# Designing a minibinder against a Delftia DUF1266 protein

The target is a DUF1266 domain-containing protein from Delftia.

Target sequence: MPDGLRQRWFTLDLQRLQAGDDPHAAMAFACARVAFHVRCAWLLGWVDEALHQQILHLNACRARDCFDSWQAFGLAYARGRSQWLARGRADVLGRSVTPEQVQQWVADPRHPWHAMPWQQQAIR

Starting binder sequence: MKKEAKKRRIEVPRRYVEFMANPAVMPTEEEREILKRFGRALAKAFGLTPFEVLDILGDGREEKLEYDPEKHKELAEALDALEKMLKRYEQ

Predicted starting complex, target first:
């Protein structure tokens, strides 16, 4: 994979970070968008399965380095999305996301954030 | 209602984003082919590179992706197939 394309996967939304933005919240939002972008590219046939999985793995490593749980990630994501929208930017991934909704999702047995372990189980 | 069908707004990119964002959904090979067909037809109809398609879908550009079904028949057919597929997943 060309280095420039690899760098784009992990820096795209962080390059848009502005004064006054919370960089920890921006990281959570960027992690979610990279996961979407590379999955979309895989489904559209732009990247093969090996590259798809490599980017997902590296992005998951980044997320685990920055956040300790789905709850921590989800709360940071909600803040990151809010600051993104406050800058007049758009986000087709999302609906309004509040800290209360994140807590509901983490607690809901039917929601992926409850049902899926925060990658730490793969180490144990 | 053919007389007012010169241009259509695409609602499918938003539904596509919601479908793609759900990690519990694992498309079959047939469904992946429908998605690939949609991606190619969208890029061709609007002269977009793959990264530009991803930027539109992921950045949430509110640019209206209006198309003419008579001029963009491949896109219209791909959208029909995609919408039928997505209906199977709506709950």
């Amino acid at each position: 994979m060309p280095d420039g394309l690899r760098q784009r996967w992990f820096t795209l939304d962080l390059q848009r970070l502005q004064a006054g933005d919370d960089p920890h919240a921006a990281m959570a939002f960027a992690c979610a968008r990279v996961a979407f972008h590379v999955r979309c590219a895989w489904l559209l046939g732009w990247v093969d399965e090996a590259l798809h999985q490599q980017i997902l793995h590296l992005n998951a490593c980044r997320a685990r380095d920055c956040f300790d749980s789905w709850q921590a990630f989800g709360l940071a994501y909600a803040r990151g999305r809010s600051q993104w929208l406050a800058r007049g930017r758009a986000d087709v991934l999302g609906r309004s996301v509040t800290p209360e909704q994140v807590q509901q999702w983490v607690a809901d047995p039917r929601h992926p954030w409850h049902a899926m372990p925060w990658q730490q189980q793969a180490i144990r | 209602m053919k007389k007012e069908a010169k241009k259509r707004r695409i609602e499918v990119p938003r539904r596509y984003v919601e479908f793609m964002a759900n990690p519990a959904v694992m498309p079959t090979e047939e469904e992946r082919e429908i998605l690939k067909r949609f991606g190619r037809a969208l890029a061709k109809a609007f002269g977009l590179t793959p990264f530009e398609v991803l930027d539109i879908l992921g950045d949430g550009r509110e640019e209206k992706l209006e198309y003419d079904p008579e001029k963009h028949k491949e896109l219209a057919e791909a959208l029909d197939a995609l919408e039928k597929m997505l209906k199977r997943y709506e709950q």

All structures and effects described here come from computational prediction, and none has been measured in an experiment.

## 1. Leu35Ile and Asp59Glu

What follows from pairing two conservative substitutions, Leu35Ile in the binder's second helix and Asp59Glu in its third? The pair is predicted to be neutral. Ile35 keeps leucine's contact with target Leu43 and adds Leu44. Glu59 retains the salt bridge to target Arg16 but trades the one to Arg33 for packing against Trp84 and Ala90. The starting binder remains the parent, the best design so far, from which the next mutant is made and against which it is judged.

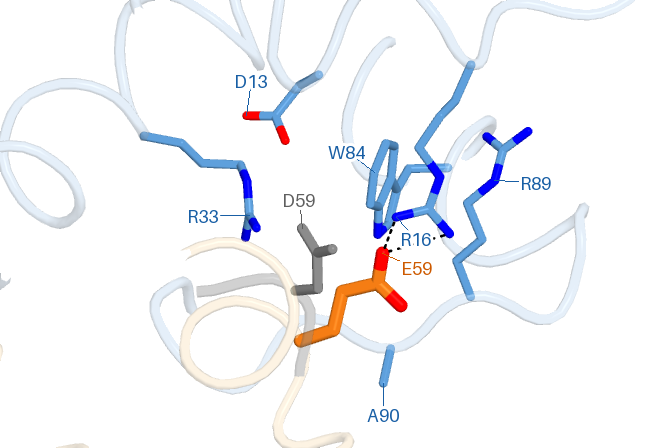
Asp59Glu near target Arg16, Arg33, Trp84 and Ala90, with the old side chain in gray, the new one in orange and target residues in blue. Dashes in these pictures mark polar contacts in a single prediction; the discussion ignores those that don't recur across predictions.

## 2. Lys36Trp and Asp55Tyr

How does the binder respond to two new aromatics, Lys36Trp in helix 2 and Asp55Tyr in helix 3? Predicted binding is essentially unchanged. Trp36 lies against target Leu44 and Gly45, as lysine does, and adds a hydrogen bond to the backbone of Leu43. Tyr55 reaches target Leu12 and His37, whereas aspartate has no stable partner. The extra contacts bring no net benefit, and neither substitution is kept.

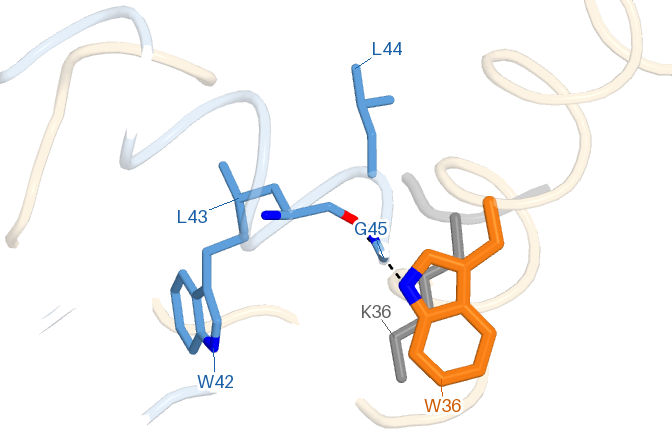
Lys36Trp beside target Leu43, Leu44 and Gly45.

## 3. Leu57Phe

What does a larger hydrophobic side chain do in helix 3? Leu57Phe is predicted to be neutral. Leucine only grazes target Phe36 and Val92, and phenylalanine likewise only grazes Leu44 and Val92. The ring apparently finds no snug fit, and the parent keeps Leu57.

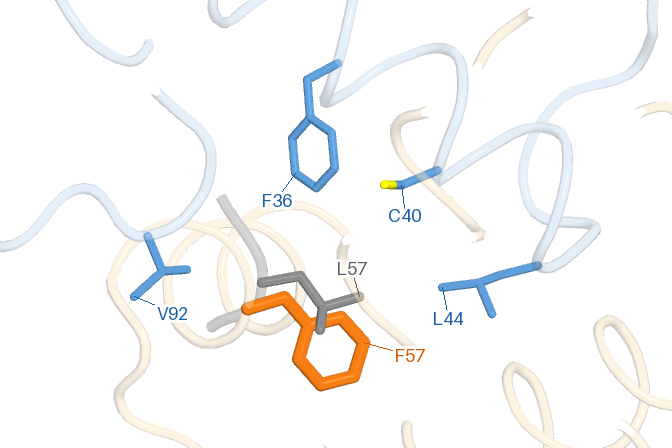
Leu57Phe with target Phe36, Cys40, Leu44 and Val92.

## 4. Asp55Gln

What happens when the acid at binder position 55 becomes an uncharged amide? Asp55Gln gives a predicted gain. Aspartate makes no lasting contact, while the longer glutamine rests on target Leu12, and an uncharged group plausibly suits that hydrophobic neighbor better. Tyr55 also reaches Leu12 without a gain, though alongside Lys36Trp, so this contact may not be the whole explanation. The mutant becomes the parent.

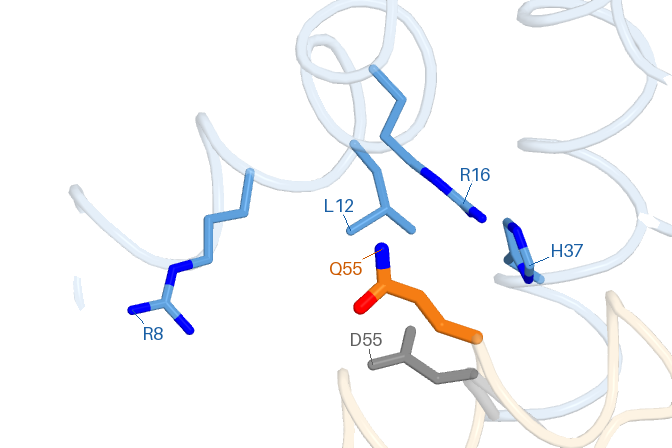
Asp55Gln with target Arg8, Leu12, Arg16 and His37.

## 5. Pro50Met

How does Pro50Met, a flexible side chain in place of a rigid ring in helix 3, affect the complex? Predicted binding stays about the same. Proline sits against target Trp46, and methionine keeps that contact while extending to Trp9. The compact proline seems to cover this aromatic surface adequately, and it stays.

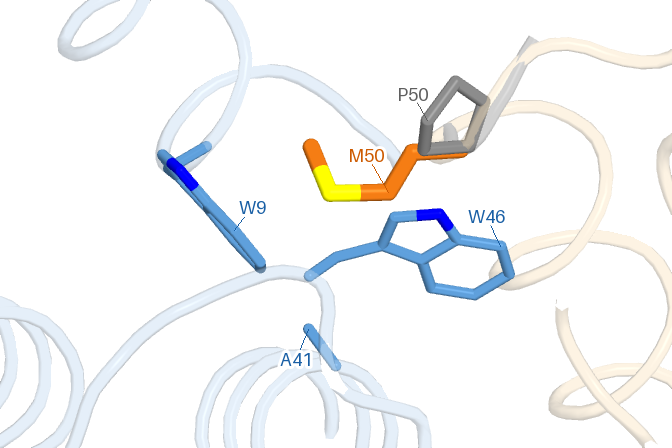
Pro50Met beside target Trp9 and Trp46.

## 6. Arg14Met

What is the effect of removing a positive charge from helix 1? Arg14Met is predicted to stabilize the complex. The parent's arginine merely brushes target Val92, Leu93 and Gly94, methionine has no consistent contact, and binder Phe51 loses touch with target Leu5. New packing therefore cannot explain the result. In the starting design, Arg14 lies close to target Arg95, so relief of charge repulsion is one possibility. Met14 joins Gln55 in the parent.

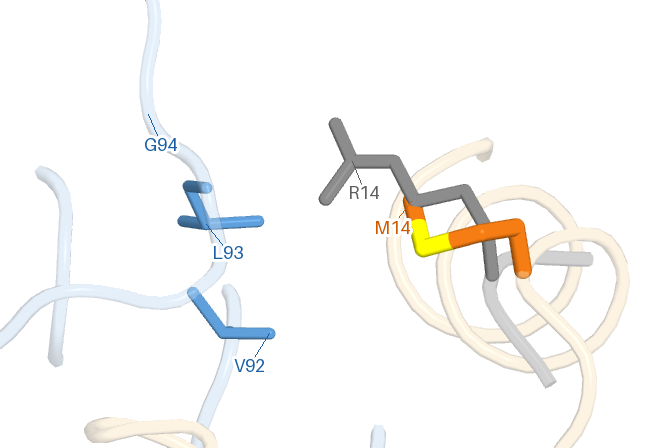
Arg14Met near target Val92, Leu93 and Gly94.

## 7. Leu54Thr

What comes of Leu54Thr, which puts a smaller, polar side chain in helix 3? The result is a large predicted loss. Leucine nestles among target Trp9, Cys40, Ala41 and Trp46, but threonine reaches only His37 and Cys40, probably leaving a hydrophobic pocket underfilled. Binder Met20 also leaves target Phe36, Gly58 loses its backbone hydrogen bond to target Arg33, and Asp59 loses its salt bridge to target Arg16. Leu54 is retained.

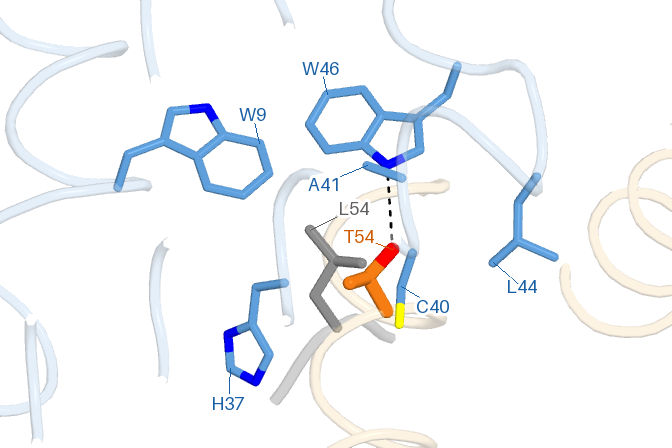
Leu54Thr among target Trp9, His37, Cys40, Ala41 and Trp46.

## 8. Arg32Phe and Pro50Val

How do Arg32Phe in helix 2 and Pro50Val in helix 3 behave together? They are predicted to be strongly deleterious, and the binder shifts on the target. Arginine lies against target Trp42 and Leu43 and donates a hydrogen bond to the Trp42 backbone. Phenylalanine, which cannot donate one, keeps only the Trp42 packing. Val50 still touches target Trp46, while binder Pro27 parts from target Trp42. The missing hydrogen bond is a plausible cause, but the substitutions cannot be separated, and both are dropped.

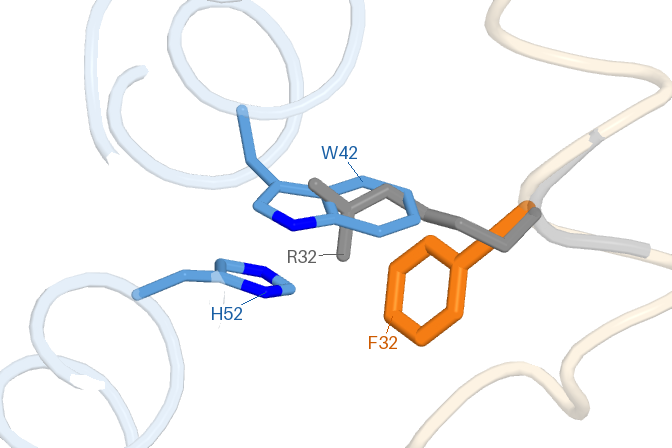
Arg32Phe near target Trp42 and His52, with the old binder superimposed on the new pose.

## 9. Asn22Met and Arg32Glu

What if Asn22Met, in the loop after helix 1, accompanies the charge reversal Arg32Glu? Predicted binding is sharply reduced, and the binder can no longer be placed reliably. In the parent, the Asn22 backbone hydrogen-bonds to target Arg39, and Arg32 bonds to the backbone of target Trp42. Glutamate could not replace arginine as a donor, and methionine might alter the loop's shape. Either or both could be responsible, and the parent stands.

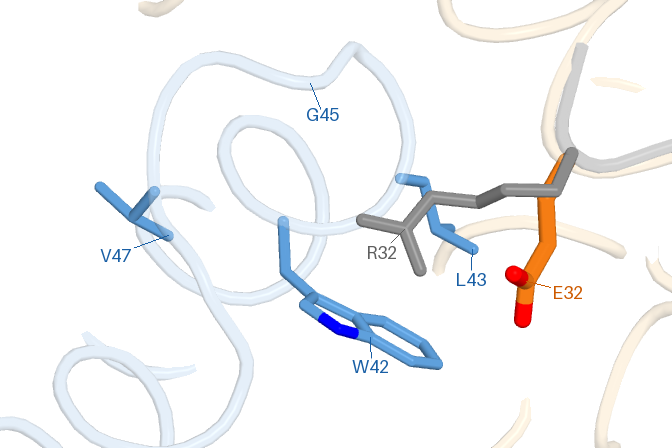
Arg32Glu near target Trp42, Leu43, Gly45 and Val47, with the mutant superimposed on the parent's pose.

## 10. Asn22Asp

How does the same loop respond to Asn22Asp, which adds charge with little change in shape? This substitution is predicted to destabilize the complex. The backbone hydrogen bond to target Arg39 survives, but binder Pro27 loses target Trp42, and Gly58 loses its bond to target Arg33. The local contact does not account for this, although a subtle change in the loop might. Asn22 stays.

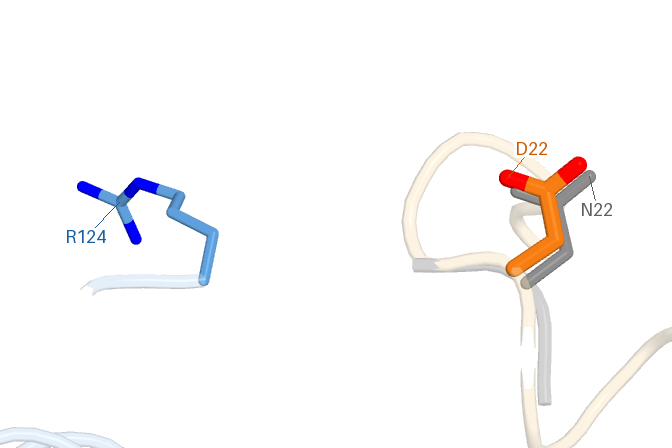
Asn22Asp with target Arg124.

## 11. Val53Ile

What difference does one extra carbon make in helix 3? Val53Ile produces a large predicted loss. Both side chains touch target Trp46, and in the mutant binder Gly39 and Leu42 also engage it. However, binder Phe19 loses a backbone hydrogen bond to target Arg39, Met20 leaves target Phe36, and Pro27 leaves target Trp42. The added bulk may rearrange the fit around Trp46 at the expense of these other contacts. The parent keeps valine.

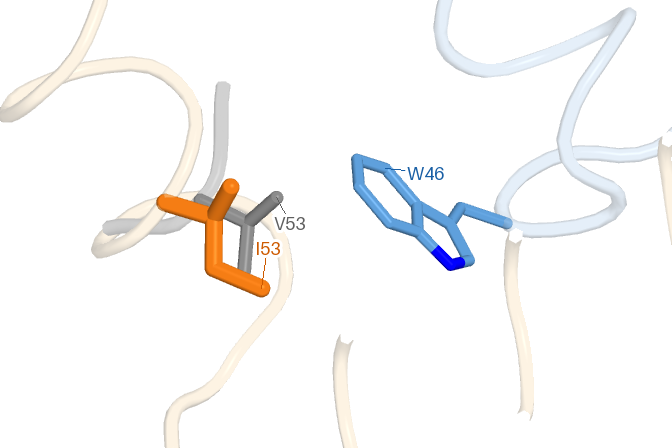
Val53Ile against target Trp46.

## 12. Tyr16Leu

Does it matter whether position 16, in helix 1, is aromatic or aliphatic? Tyr16Leu is predicted to be deleterious. Tyrosine makes only glancing contact with target Leu44, and leucine has no regular partner. Yet binder Met20 and Pro27 lose their contacts with target Phe36 and Trp42, respectively. Tyr16, which is retained, may act indirectly by supporting the binder's own fold.

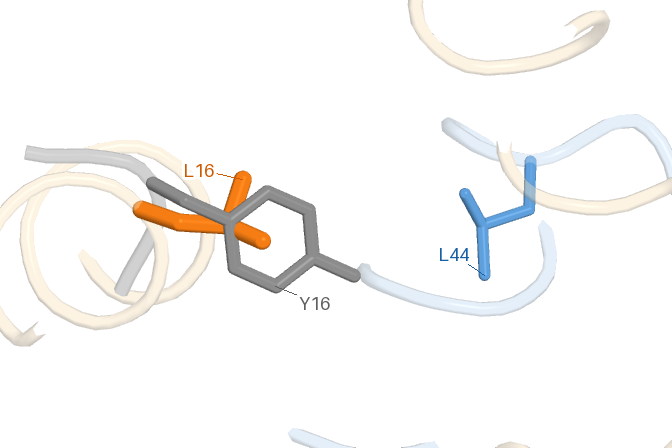
Tyr16Leu near target Leu44.

## 13. Phe51Glu

What happens when an aromatic ring in helix 3 gives way to an acid? With Phe51Glu, predicted binding is greatly reduced. Phenylalanine spreads across target Arg8, Trp9 and Leu12. Glutamate still touches Arg8 and forms a salt bridge with it, but abandons the hydrophobic residues. An ion pair that competes with water is probably poor compensation for that packing, and Phe51 remains.

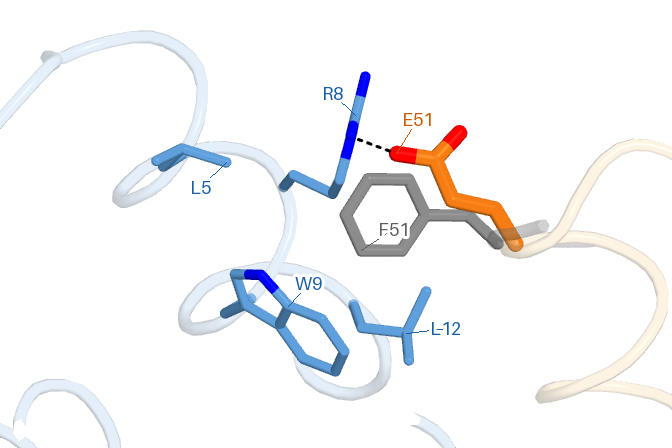
Phe51Glu with target Leu5, Arg8, Trp9 and Leu12.

## 14. Pro23Val

How does the complex fare with Pro23Val, in the loop between helices 1 and 2? The substitution is predicted to destabilize it severely, leaving no dependable binding arrangement. Proline hardly meets target Arg39, so direct contact explains little. Its ring restricts the backbone, however, and may hold neighboring binder residues where they can hydrogen-bond to that arginine. The parent keeps Pro23.

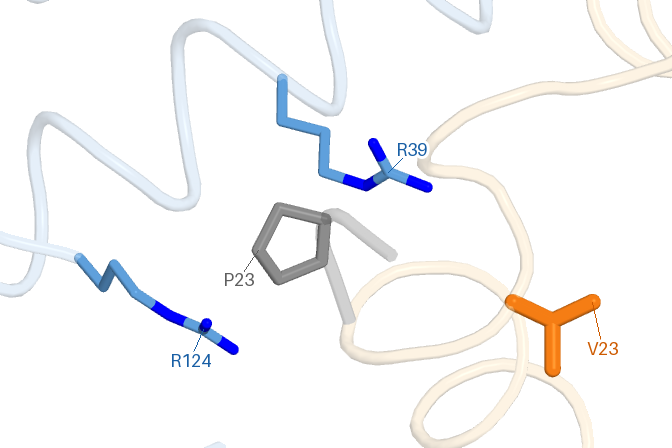
Pro23Val near target Arg39 and Arg124, with the mutant superimposed on the parent's pose.

## 15. Gly58Ala and Glu62Leu

What results from Gly58Ala in helix 3 together with Glu62Leu in the following loop? The pair is predicted to be beneficial. Ala58 keeps glycine's backbone-to-backbone hydrogen bond with target Val92, loses the bond to Arg33, and packs against Phe36. Neither residue at position 62 contacts the target consistently.

Elsewhere, binder Met14 settles on target Val92 and Leu57 on target Cys40, while binder Phe19, Pro27 and Asp59 lose their links to target Arg39, Trp42 and Arg16, respectively. Closer hydrophobic packing and alanine's preference for helices could both help, but neither substitution can be credited alone. Both enter the parent.

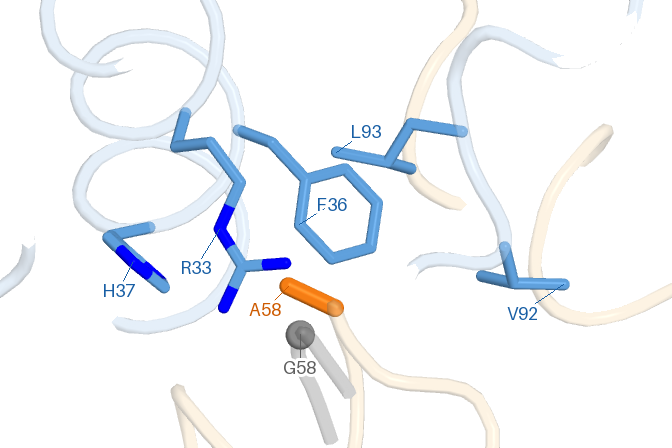
Gly58Ala with target Arg33, Phe36 and Val92.

## 16. Leu57Arg

What does a positive charge do at position 57 in helix 3? Leu57Arg brings a large predicted loss. Arginine touches target Cys40, as leucine does, and binder Asp59 regains its salt bridge to target Arg16. But binder Val17 leaves target Val92, Met20 leaves target Phe36, and Leu54 loses a backbone hydrogen bond to target His37. Since phenylalanine is tolerated here in an earlier parent, charge in hydrophobic surroundings is a likelier problem than size alone. The substitution is discarded.

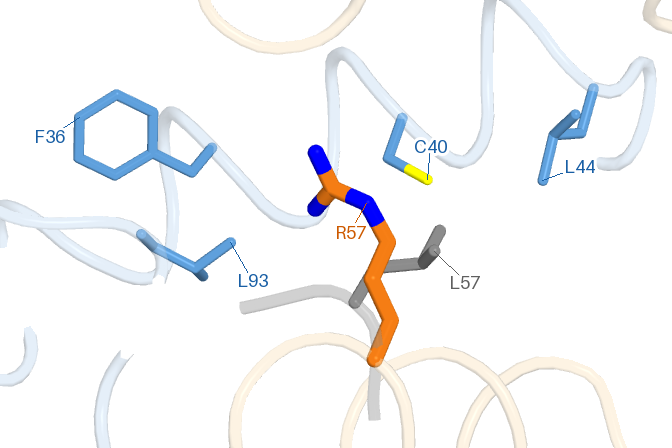
Leu57Arg among target Phe36, Cys40, Leu44 and Leu93.

## The resulting design

The best design carries Arg14Met, Asp55Gln, Gly58Ala and Glu62Leu. Its predicted binding is greatly improved over the start, and its interface is modelled with confidence.

Final binder sequence: MKKEAKKRRIEVPMRYVEFMANPAVMPTEEEREILKRFGRALAKAFGLTPFEVLQILADGRLEKLEYDPEKHKELAEALDALEKMLKRYEQ

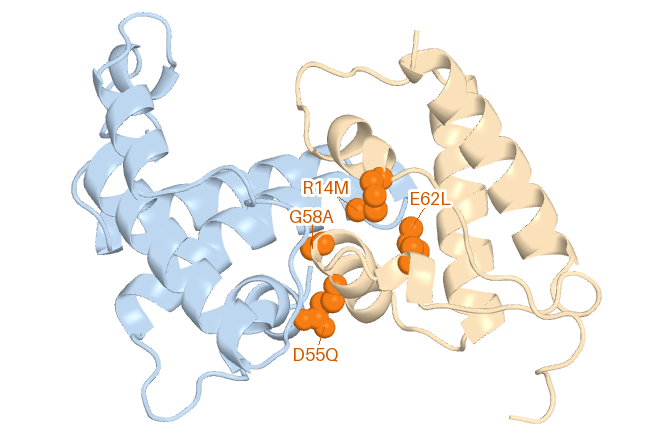
The final complex, with the target in pale blue, the binder in pale orange and side chains that differ from the start as orange spheres.

## What this target wants from a binder

The predictions favor a closely fitted hydrophobic face on helix 3. Binder Leu54 fills the space among target Trp9, His37, Cys40, Ala41 and Trp46, while Phe51 covers target Leu5, Arg8, Trp9 and Leu12. Position 53 prefers valine to isoleucine against target Trp46, and position 57 suits a nonpolar side chain near target Cys40. Glutamine is favored at position 55, as is alanine at 58 when paired with Leu62.

Beyond that helix, binder Met20, Pro27 and Leu35 meet the nonpolar patch formed by target Phe36, Cys40, Leu43 and Leu44, and Met14 and Val17 rest on target Val92. The predictions favor keeping binder Tyr16, Asn22 and Pro23, which probably support the shape that presents backbone groups to target Arg39. Arg32 is also worth keeping for its hydrogen bond to the target Trp42 backbone, although it is only ever changed alongside another residue.

The predictions argue against charge at binder positions 51 and 57, a small polar residue at 54, and arginine at 14. Extra contacts or a new salt bridge do not guarantee a predicted gain, especially when existing hydrophobic packing is given up in exchange.